Minibinder variants against a Saccharothrix anti-sigma factor antagonist

A valine at the start of a helix marked the site on the target, an anti-sigma factor antagonist from Saccharothrix. Two helices of an 89-residue minibinder met over this valine, on a largely hydrophobic surface that also held a few charged residues. Nothing was tested at the bench; all structures and effects on binding were computed.

Target sequence, possibly one domain of the protein: MTPTSGSRGPRAGFSCECRTGEGTTVITVSGEVDIVAADRIQDYLVRDGLGPDGIRLDLGGVTFMGVAGLAVLLHAADLCRDHGMDLTLVASPEVTRVVKLIDATSGLVDHLIPVGADPR

Starting binder: MSEKEKELLIRALQDIAGKNLKIYKAVKKLIEKEPTEELKELAEQAKKDFIEFMKQILKLKGKKIEEVIKEEPKTPEEEEKFLEKVVKL

Predicted starting complex, target first:
Amino acid sequence: MTPTSGSRGPRAGFSCECRTGEGTTVITVSGEVDIVAADRIQDYLVRDGLGPDGIRLDLGGVTFMGVAGLAVLLHAADLCRDHGMDLTLVASPEVTRVVKLIDATSGLVDHLIPVGADPR
Amino acid sequence: MSEKEKELLIRALQDIAGKNLKIYKAVKKLIEKEPTEELKELAEQAKKDFIEFMKQILKLKGKKIEEVIKEEPKTPEEEEKFLEKVVKL
Repeated sequence: MTPTSGSRGPRAGFSCECRTGEGTTVITVSGEVDIVAADRIQDYLVRDGLGPDGIRLDLGGVTFMGVAGLAVLLHAADLCRDHGMDLTLVASPEVTRVVKLIDATSGLVDHLIPVGADPR
Repeated sequence: MSEKEKELLIRALQDIAGKNLKIYKAVKKLIEKEPTEELKELAEQAKKDFIEFMKQILKLKGKKIEEVIKEEPKTPEEEEKFLEKVVKL
């Protein structure tokens, strides 16, 4: 995707699902996470009904994560911290690299589980 | 949209905008150490996304971004002060 393209809707191949089981909310994301996609992920985070035990963000299928997506991850971390909830980030190699590149001060690295390291 | 739902959405958008600004500042520090095209693109995207989230916040408050942003900053120091000012709106 070139930065010179005209305005667009969500990128093809993006998907985002949310379900809650046994007290943990699982949000599963695949494809490219731009500002439109990040806004959709944020919608799940601000709704009532999040599981009291925590949030699992499964980003193993994410092929690109823009800065808006990273901002949503920081929001999720603060949300879980403020409510005593657990946060788990299952990250593709590209998500892991970008999170580590920019996240010396936010604590996102502490929540990372690289895809393939969490068979459960 | 109810008043409560609008208030919650504004708070969520303000938090995301603040997180975008935090990321922008972190990337600018990395550029000072080792500038790369990837880091420069990340910084530009962070600024663009921050402005877009602020537009959504202002729209919910019944205001337009043009009323807040009249002139682009010319130096890195002016840019940082500008972004911090916009976050407070």

Every substitution was in the binder. Each variant was made from, and compared with, the incumbent, meaning the best design up to that point.

1. Isoleucine 23 to methionine was paired with aspartate 49 to glutamate. In the binder's first helix, Ile23 had rested on target Val67, Leu70, Ala71 and Leu74. In the second, Asp49 had touched target Ile35 and hydrogen-bonded to the Ala68 backbone. Predicted affinity fell sharply, and the variant could not be placed reliably. Either longer side chain may have overfilled its space.

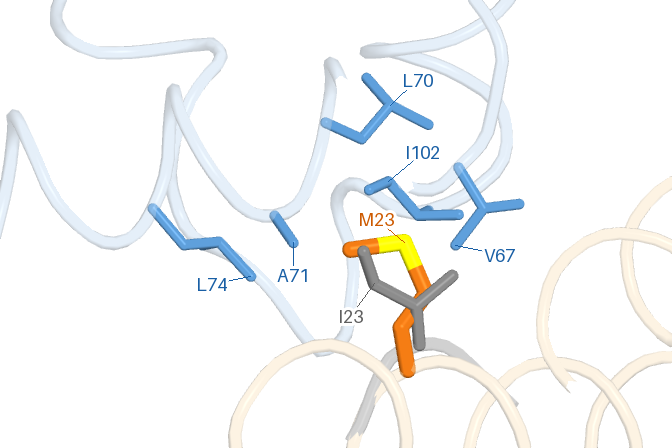
Isoleucine 23 to methionine, with the old side chain gray, the new one orange, and target Val67, Leu70, Ala71 and Leu74 blue. Dashes in these pictures mark polar contacts in a single prediction; some don't hold up in repeat predictions, and the text doesn't count them.

2. This variant changed lysine 19 to asparagine and leucine 42 to phenylalanine. Lys19 had lain across target Ala71 and Leu74 and formed a salt bridge with Asp78, while Leu42 had grazed target Val67 and Leu101. The pair was expected to hurt, and no dependable complex emerged. Asparagine lacks lysine's charge and long hydrocarbon stem, a plausible cause, though the added ring may also have mattered.

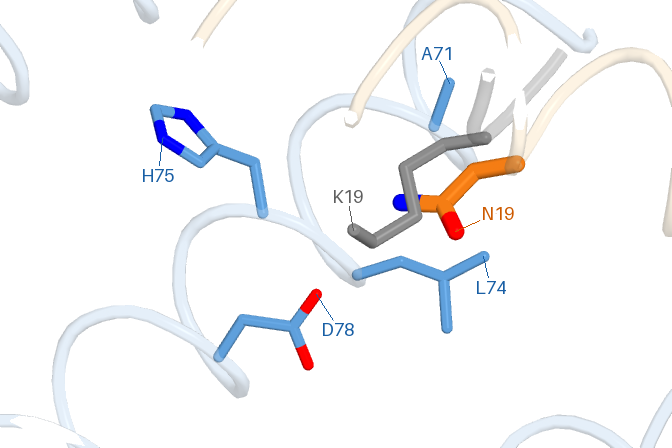
Lysine 19 to asparagine, beside target Ala71, Leu74, His75 and Asp78.

3. Aspartate 15 to phenylalanine came with phenylalanine 53 to leucine. Asp15 had touched target His75 near the like-charged Asp78, and Phe53 had covered target Ile35 and Ala68. The variant underperformed in silico. Its binding mode was uncertain, but any relief of charge repulsion was apparently outweighed, perhaps by the loss of the ring at 53.

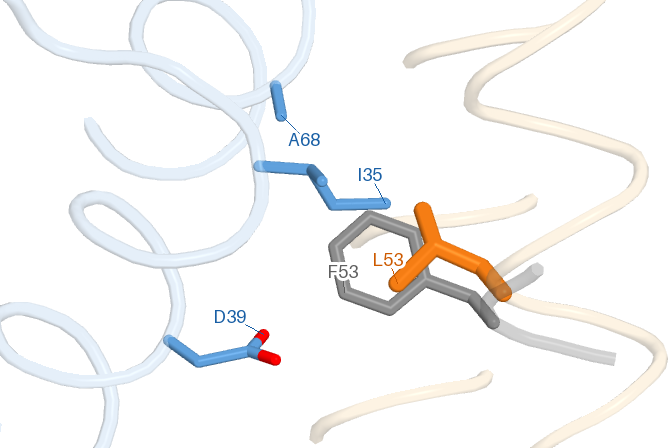
Phenylalanine 53 to leucine, with target Ile35, Asp39 and Ala68.

4. The substitutions were leucine 30 to methionine and aspartate 49 to tryptophan. Leu30 had brushed target Leu101 and Ile102, and Asp49 had sat against target Ile35 and the Ala68 backbone. A large fall in predicted affinity followed, with no clear docking arrangement. An indole so close to the target's backbone seemed the likelier problem.

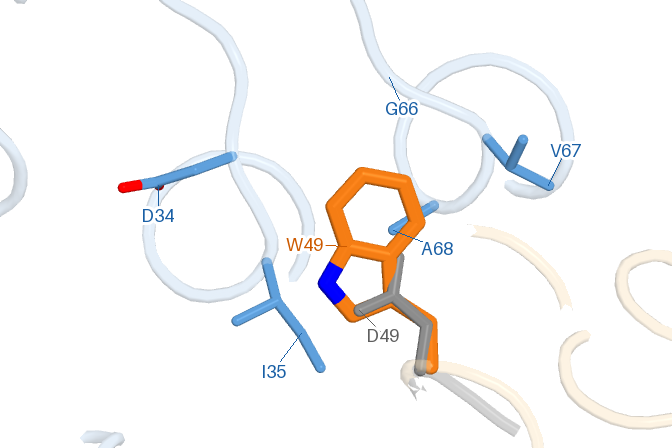
Aspartate 49 to tryptophan, near target Ile35, Gly66, Val67 and Ala68.

5. Isoleucine 23 to glutamine was combined with leucine 42 to methionine. Ile23 had occupied the target's hydrophobic patch between Val67 and Leu74, and Leu42 had only skimmed the surface. The variant underperformed badly in silico and had no trustworthy bound structure. Burying a polar amide among nonpolar side chains would be costly and could account for this.

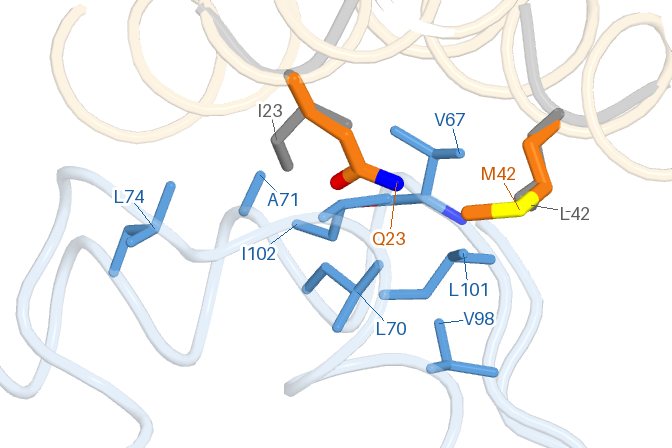
Isoleucine 23 to glutamine and leucine 42 to methionine, laid onto the earlier design's pose, with target Val67, Leu70, Leu74 and Leu101.

6. Glutamate 38 to aspartate shortened a second-helix side chain that had formed a salt bridge with target Arg97. Predicted affinity fell. Asp38 still made that bridge, so the contacts did not explain the difference.

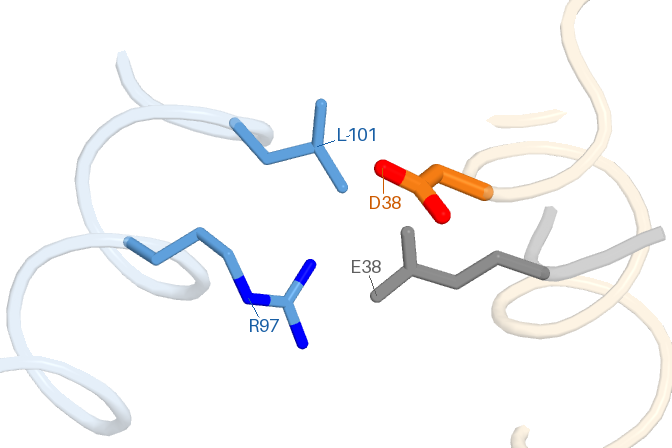
Glutamate 38 to aspartate, beside target Arg97 and Leu101.

7. Glutamate 38 to tryptophan replaced the same partner of target Arg97 with an aromatic residue. Predicted affinity rose sharply, and the variant became the incumbent. Trp38 lay against target Arg97, Val98 and Leu101. Elsewhere, binder Gln56 gained a hydrogen bond to target Asp39, and binder Ala12 left target Val46. Covering the arginine and its nonpolar neighbours with a broad ring was probably worth more here than the salt bridge.

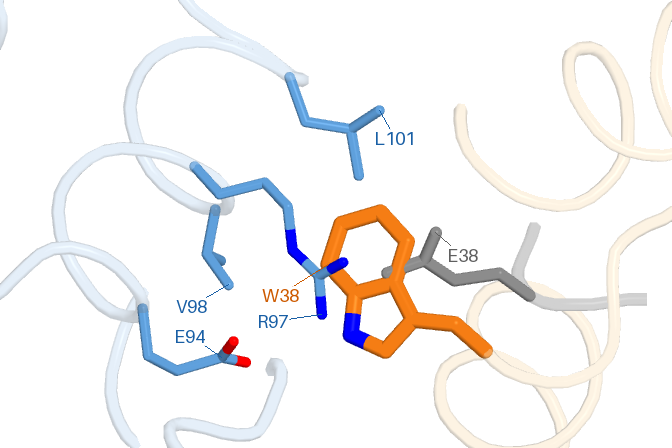
Glutamate 38 to tryptophan, with target Glu94, Arg97, Val98 and Leu101.

8. With Trp38 carried forward, isoleucine 16 to phenylalanine was tried with leucine 39 to valine. Ile16 had nestled among target Gln42, Ala71, Val72 and His75, and Leu39 had touched target Leu101. The substitutions were expected to hurt greatly, and the complex was poorly defined. The ring may have crowded position 16, or valine may have fallen short of the target.

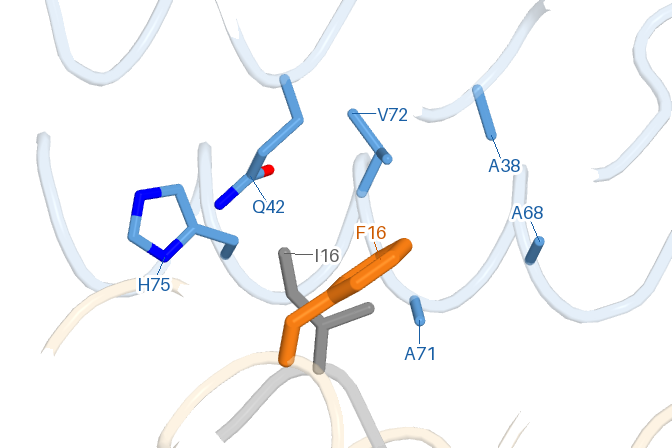
Isoleucine 16 to phenylalanine, among target Gln42, Ala71, Val72 and His75.

9. Isoleucine 16 to glutamine accompanied alanine 46 to tryptophan. Ile16 had filled the space by target Ala71 and Val72, while Ala46 had rested directly on target Val67. Predicted affinity dropped steeply, and no reliable placement was found. Lost hydrophobic packing at 16 and excess bulk at 46 were both plausible causes.

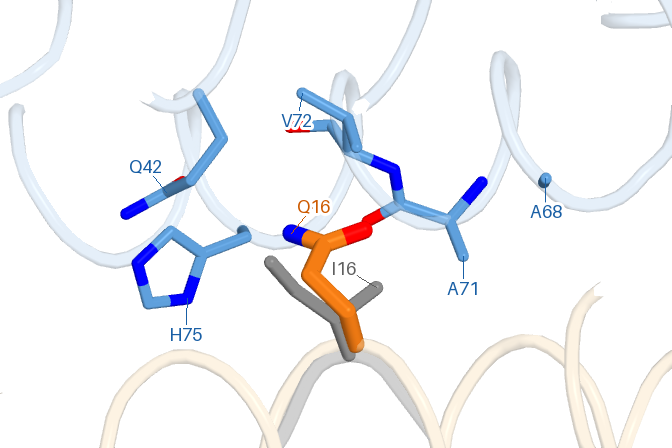
Isoleucine 16 to glutamine, superimposed on the earlier design's pose, with target Gln42, Ala71, Val72 and His75.

10. This variant carried aspartate 15 to lysine and isoleucine 23 to leucine. In the incumbent, Asp15 had hydrogen-bonded to target His75 near Asp78, and Ile23 had held the patch around target Leu70. It underperformed by a wide margin in silico, without a settled binding mode. Although lysine might have complemented target Asp78, losing the hydrogen bond or moving the side-chain branch at 23 may have cost more.

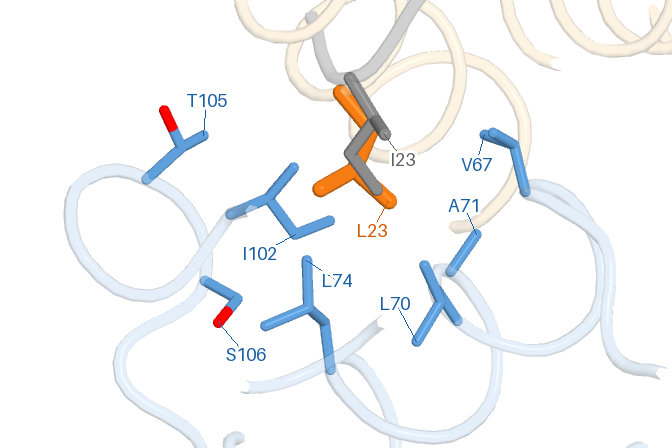
Isoleucine 23 to leucine, near target Val67, Leu70, Leu74, Ile102 and Thr105.

11. Glutamate 72 to proline altered a binder loop residue that had made no lasting contact with the target. Predicted affinity was essentially unchanged, and the incumbent stayed. Pro72 made no steady contact either, which probably explained the indifference.

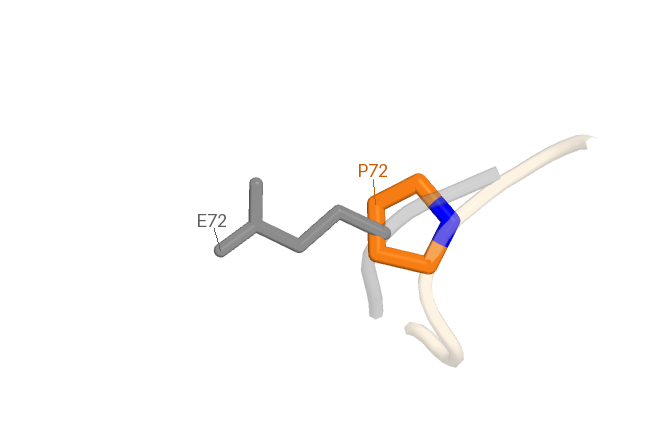
Glutamate 72 to proline, with no target residue near enough to draw.

12. Isoleucine 23 to leucine recurred, now with aspartate 49 to valine. Ile23 had contacted target Val67, Leu70, Ala71 and Leu74, and Asp49 had contacted target Ile35 and Ala68. Predicted affinity fell far below the incumbent's, and the bound arrangement was doubtful. The leucine shared with variant 10 suggested a shape requirement at 23, although valine, a poor helix former, could have contributed.

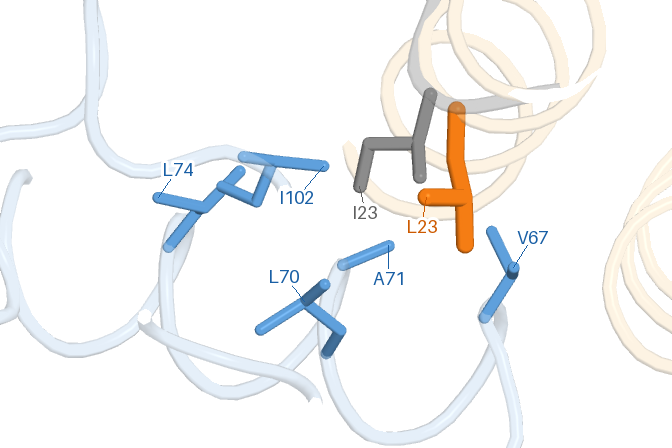
Isoleucine 23 to leucine, overlaid on the earlier design's pose, with target Val67, Leu70, Ala71 and Leu74.

13. Aspartate 49 to serine and phenylalanine 53 to tryptophan changed residues a helical turn apart, both of which had touched target Ile35 and Ala68. The variant outperformed the incumbent in silico and replaced it. Ser49 kept the Ala68 contact, while Trp53 spread over target Ile35, Ala38, Asp39, Ala68 and Val72. Binder Leu13 also reached target Gln42. The small serine may have made room for the larger ring, but neither substitution could be credited alone.

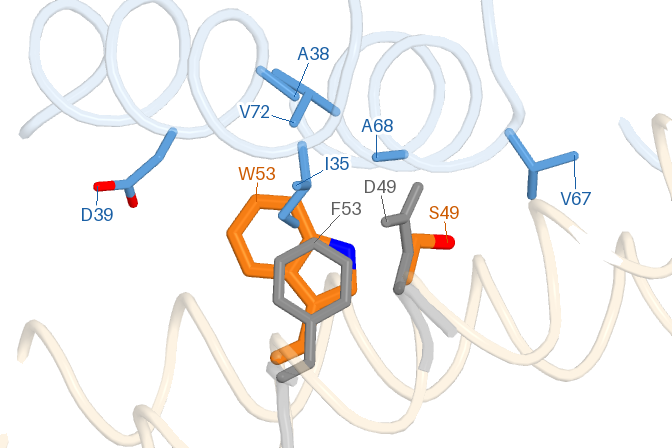
Phenylalanine 53 to tryptophan and aspartate 49 to serine, with target Ile35, Ala38, Asp39, Ala68 and Val72.

14. Leucine 8 to isoleucine, in the first helix, was joined by glutamate 79 to histidine, in the third. Neither old residue had touched the target consistently. The pair was expected to help, and both passed into the new incumbent. Ile8 just grazed target Val46, His79 had no steady partner on the target, and binder Lys22 gained a hydrogen bond to the backbone of target Thr105. The substituted residues' own contacts did little to explain the gain.

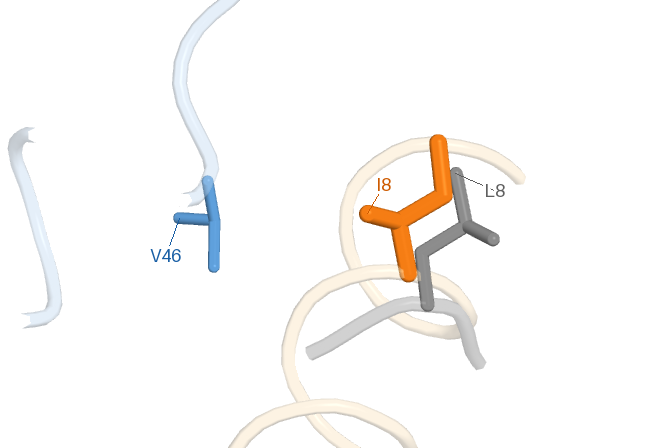
Leucine 8 to isoleucine, beside target Val46.

15. Tryptophan 53 to tyrosine exchanged the ring that had spanned target Ile35, Ala38, Asp39, Ala68 and Val72. Predicted affinity fell heavily. Tyr53 reached only Ile35 and Ala68. Binder Leu39 and Ser49 lost their contacts with target Leu101 and Ala68, respectively, while binder Gln45 picked up target Phe64. Reduced coverage may have contributed, as may a hydroxyl ill suited to this mostly nonpolar spot.

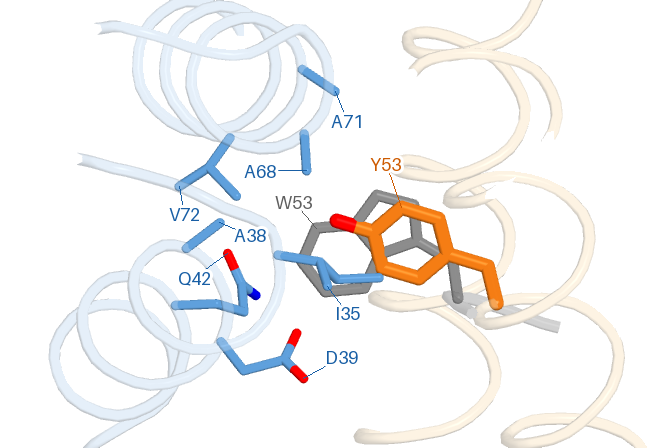
Tryptophan 53 to tyrosine, among target Ile35, Ala38, Asp39, Ala68 and Val72.

16. Tryptophan 38 to glutamate and tryptophan 53 to phenylalanine restored two starting residues. Trp38 had covered target Arg97, Val98 and Leu101, and Trp53 the surface between target Ile35 and Val72. The variant ran about level in silico, so the incumbent was kept. Glu38 regained its salt bridge to target Arg97, and Phe53 touched just target Ile35 and Ala68. Binder Ile23 and Val27 gained contacts with target Thr105 and Ile102, whereas binder Lys22 and Leu30 lost theirs with target Thr105 and Leu101. This repacking may have compensated, but it did not clearly explain a tie after the large gain in variant 7.

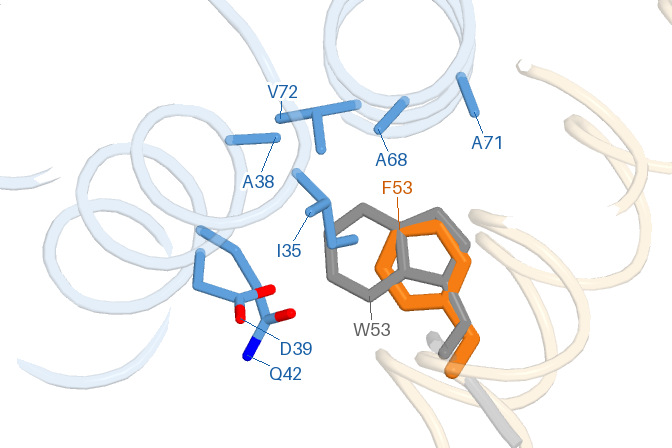
Tryptophan 53 to phenylalanine, with target Ile35, Ala38, Asp39, Ala68 and Val72.

17. Lysine 19 to serine was paired with leucine 30 to phenylalanine. Lys19 had stretched along target Ala71, Leu74 and His75 to its salt bridge with Asp78, and Leu30 had leaned on target Leu101. The variant underperformed severely in silico. Ser19 retained only Ala71 and Leu74, and Phe30 scarcely met Leu101. The hydrogen bonds from binder Asp15 and Lys22 also vanished. As in variant 2, losing lysine's reach and charge was a likely factor, though it was not isolated.

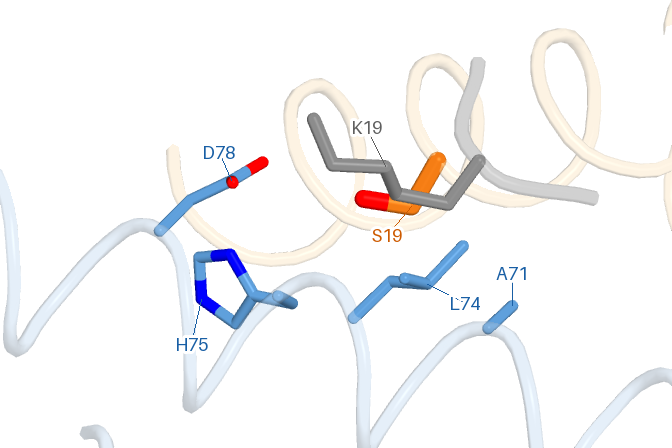
Lysine 19 to serine, beside target Ala71, Leu74, His75 and Asp78.

18. Isoleucine 23 to leucine was combined with tryptophan 53 to valine. The old residues had covered the patches around target Leu70 and Ile35, respectively. Together the substitutions were expected to hurt considerably, and no credible complex was obtained. Valine was probably too small to stand in for a ring, perhaps compounding a poor fit at 23.

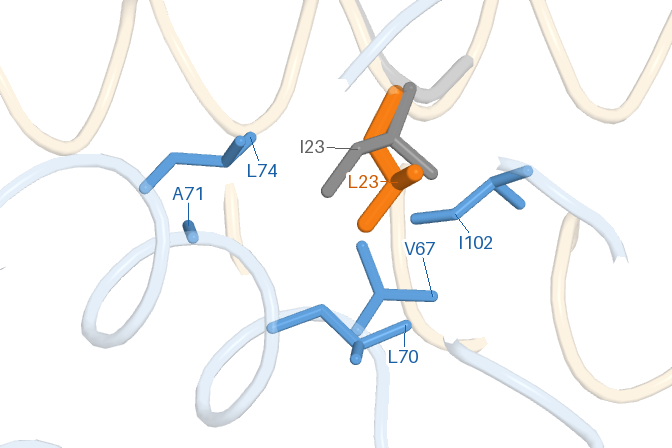
Isoleucine 23 to leucine, with target Val67, Leu70, Ala71, Leu74 and Ile102.

The best design overall was variant 14, whose predicted affinity was far above that of the start and whose interface was modelled with confidence. It carried leucine 8 to isoleucine, glutamate 38 to tryptophan, aspartate 49 to serine, phenylalanine 53 to tryptophan and glutamate 79 to histidine.

Final binder: MSEKEKEILIRALQDIAGKNLKIYKAVKKLIEKEPTEWLKELAEQAKKSFIEWMKQILKLKGKKIEEVIKEEPKTPEEHEKFLEKVVKL

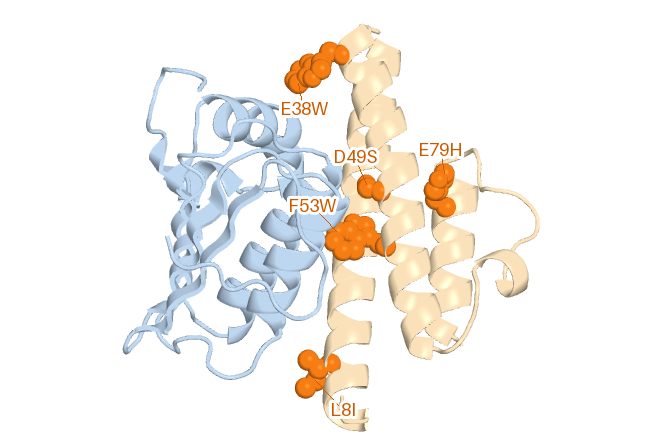
The whole final complex, with the target pale blue, the binder pale orange, and side chains that differ from the start as orange spheres.

Along the binder's first helix, the predictions favored isoleucine at 16 and 23 against the target helix running from Val67 through His75, and a long, positive Lys19 reaching target Asp78. Every variant that altered these positions underperformed in silico, although each also carried a second substitution. Binder Asp15 and Lys22 added hydrogen bonds to target His75 and Thr105.

Along the second helix, the predictions favored small residues at 46 and 49, facing target Val67 and Ala68, with an aromatic residue on either side: Trp38 over target Arg97, Val98 and Leu101, and Trp53 between target Ile35 and Val72. Only Trp38 showed a gain in isolation, and the advantage of the tryptophans appeared to depend on context, since Glu38 with Phe53 later matched them. The predictions argued against aspartate at 38 and tyrosine at 53. On the weaker evidence of paired substitutions, they also disfavored polar or reshaped side chains at 16 and 23, short neutral ones at 19, bulk at 46 or 49, and aliphatic residues at 53.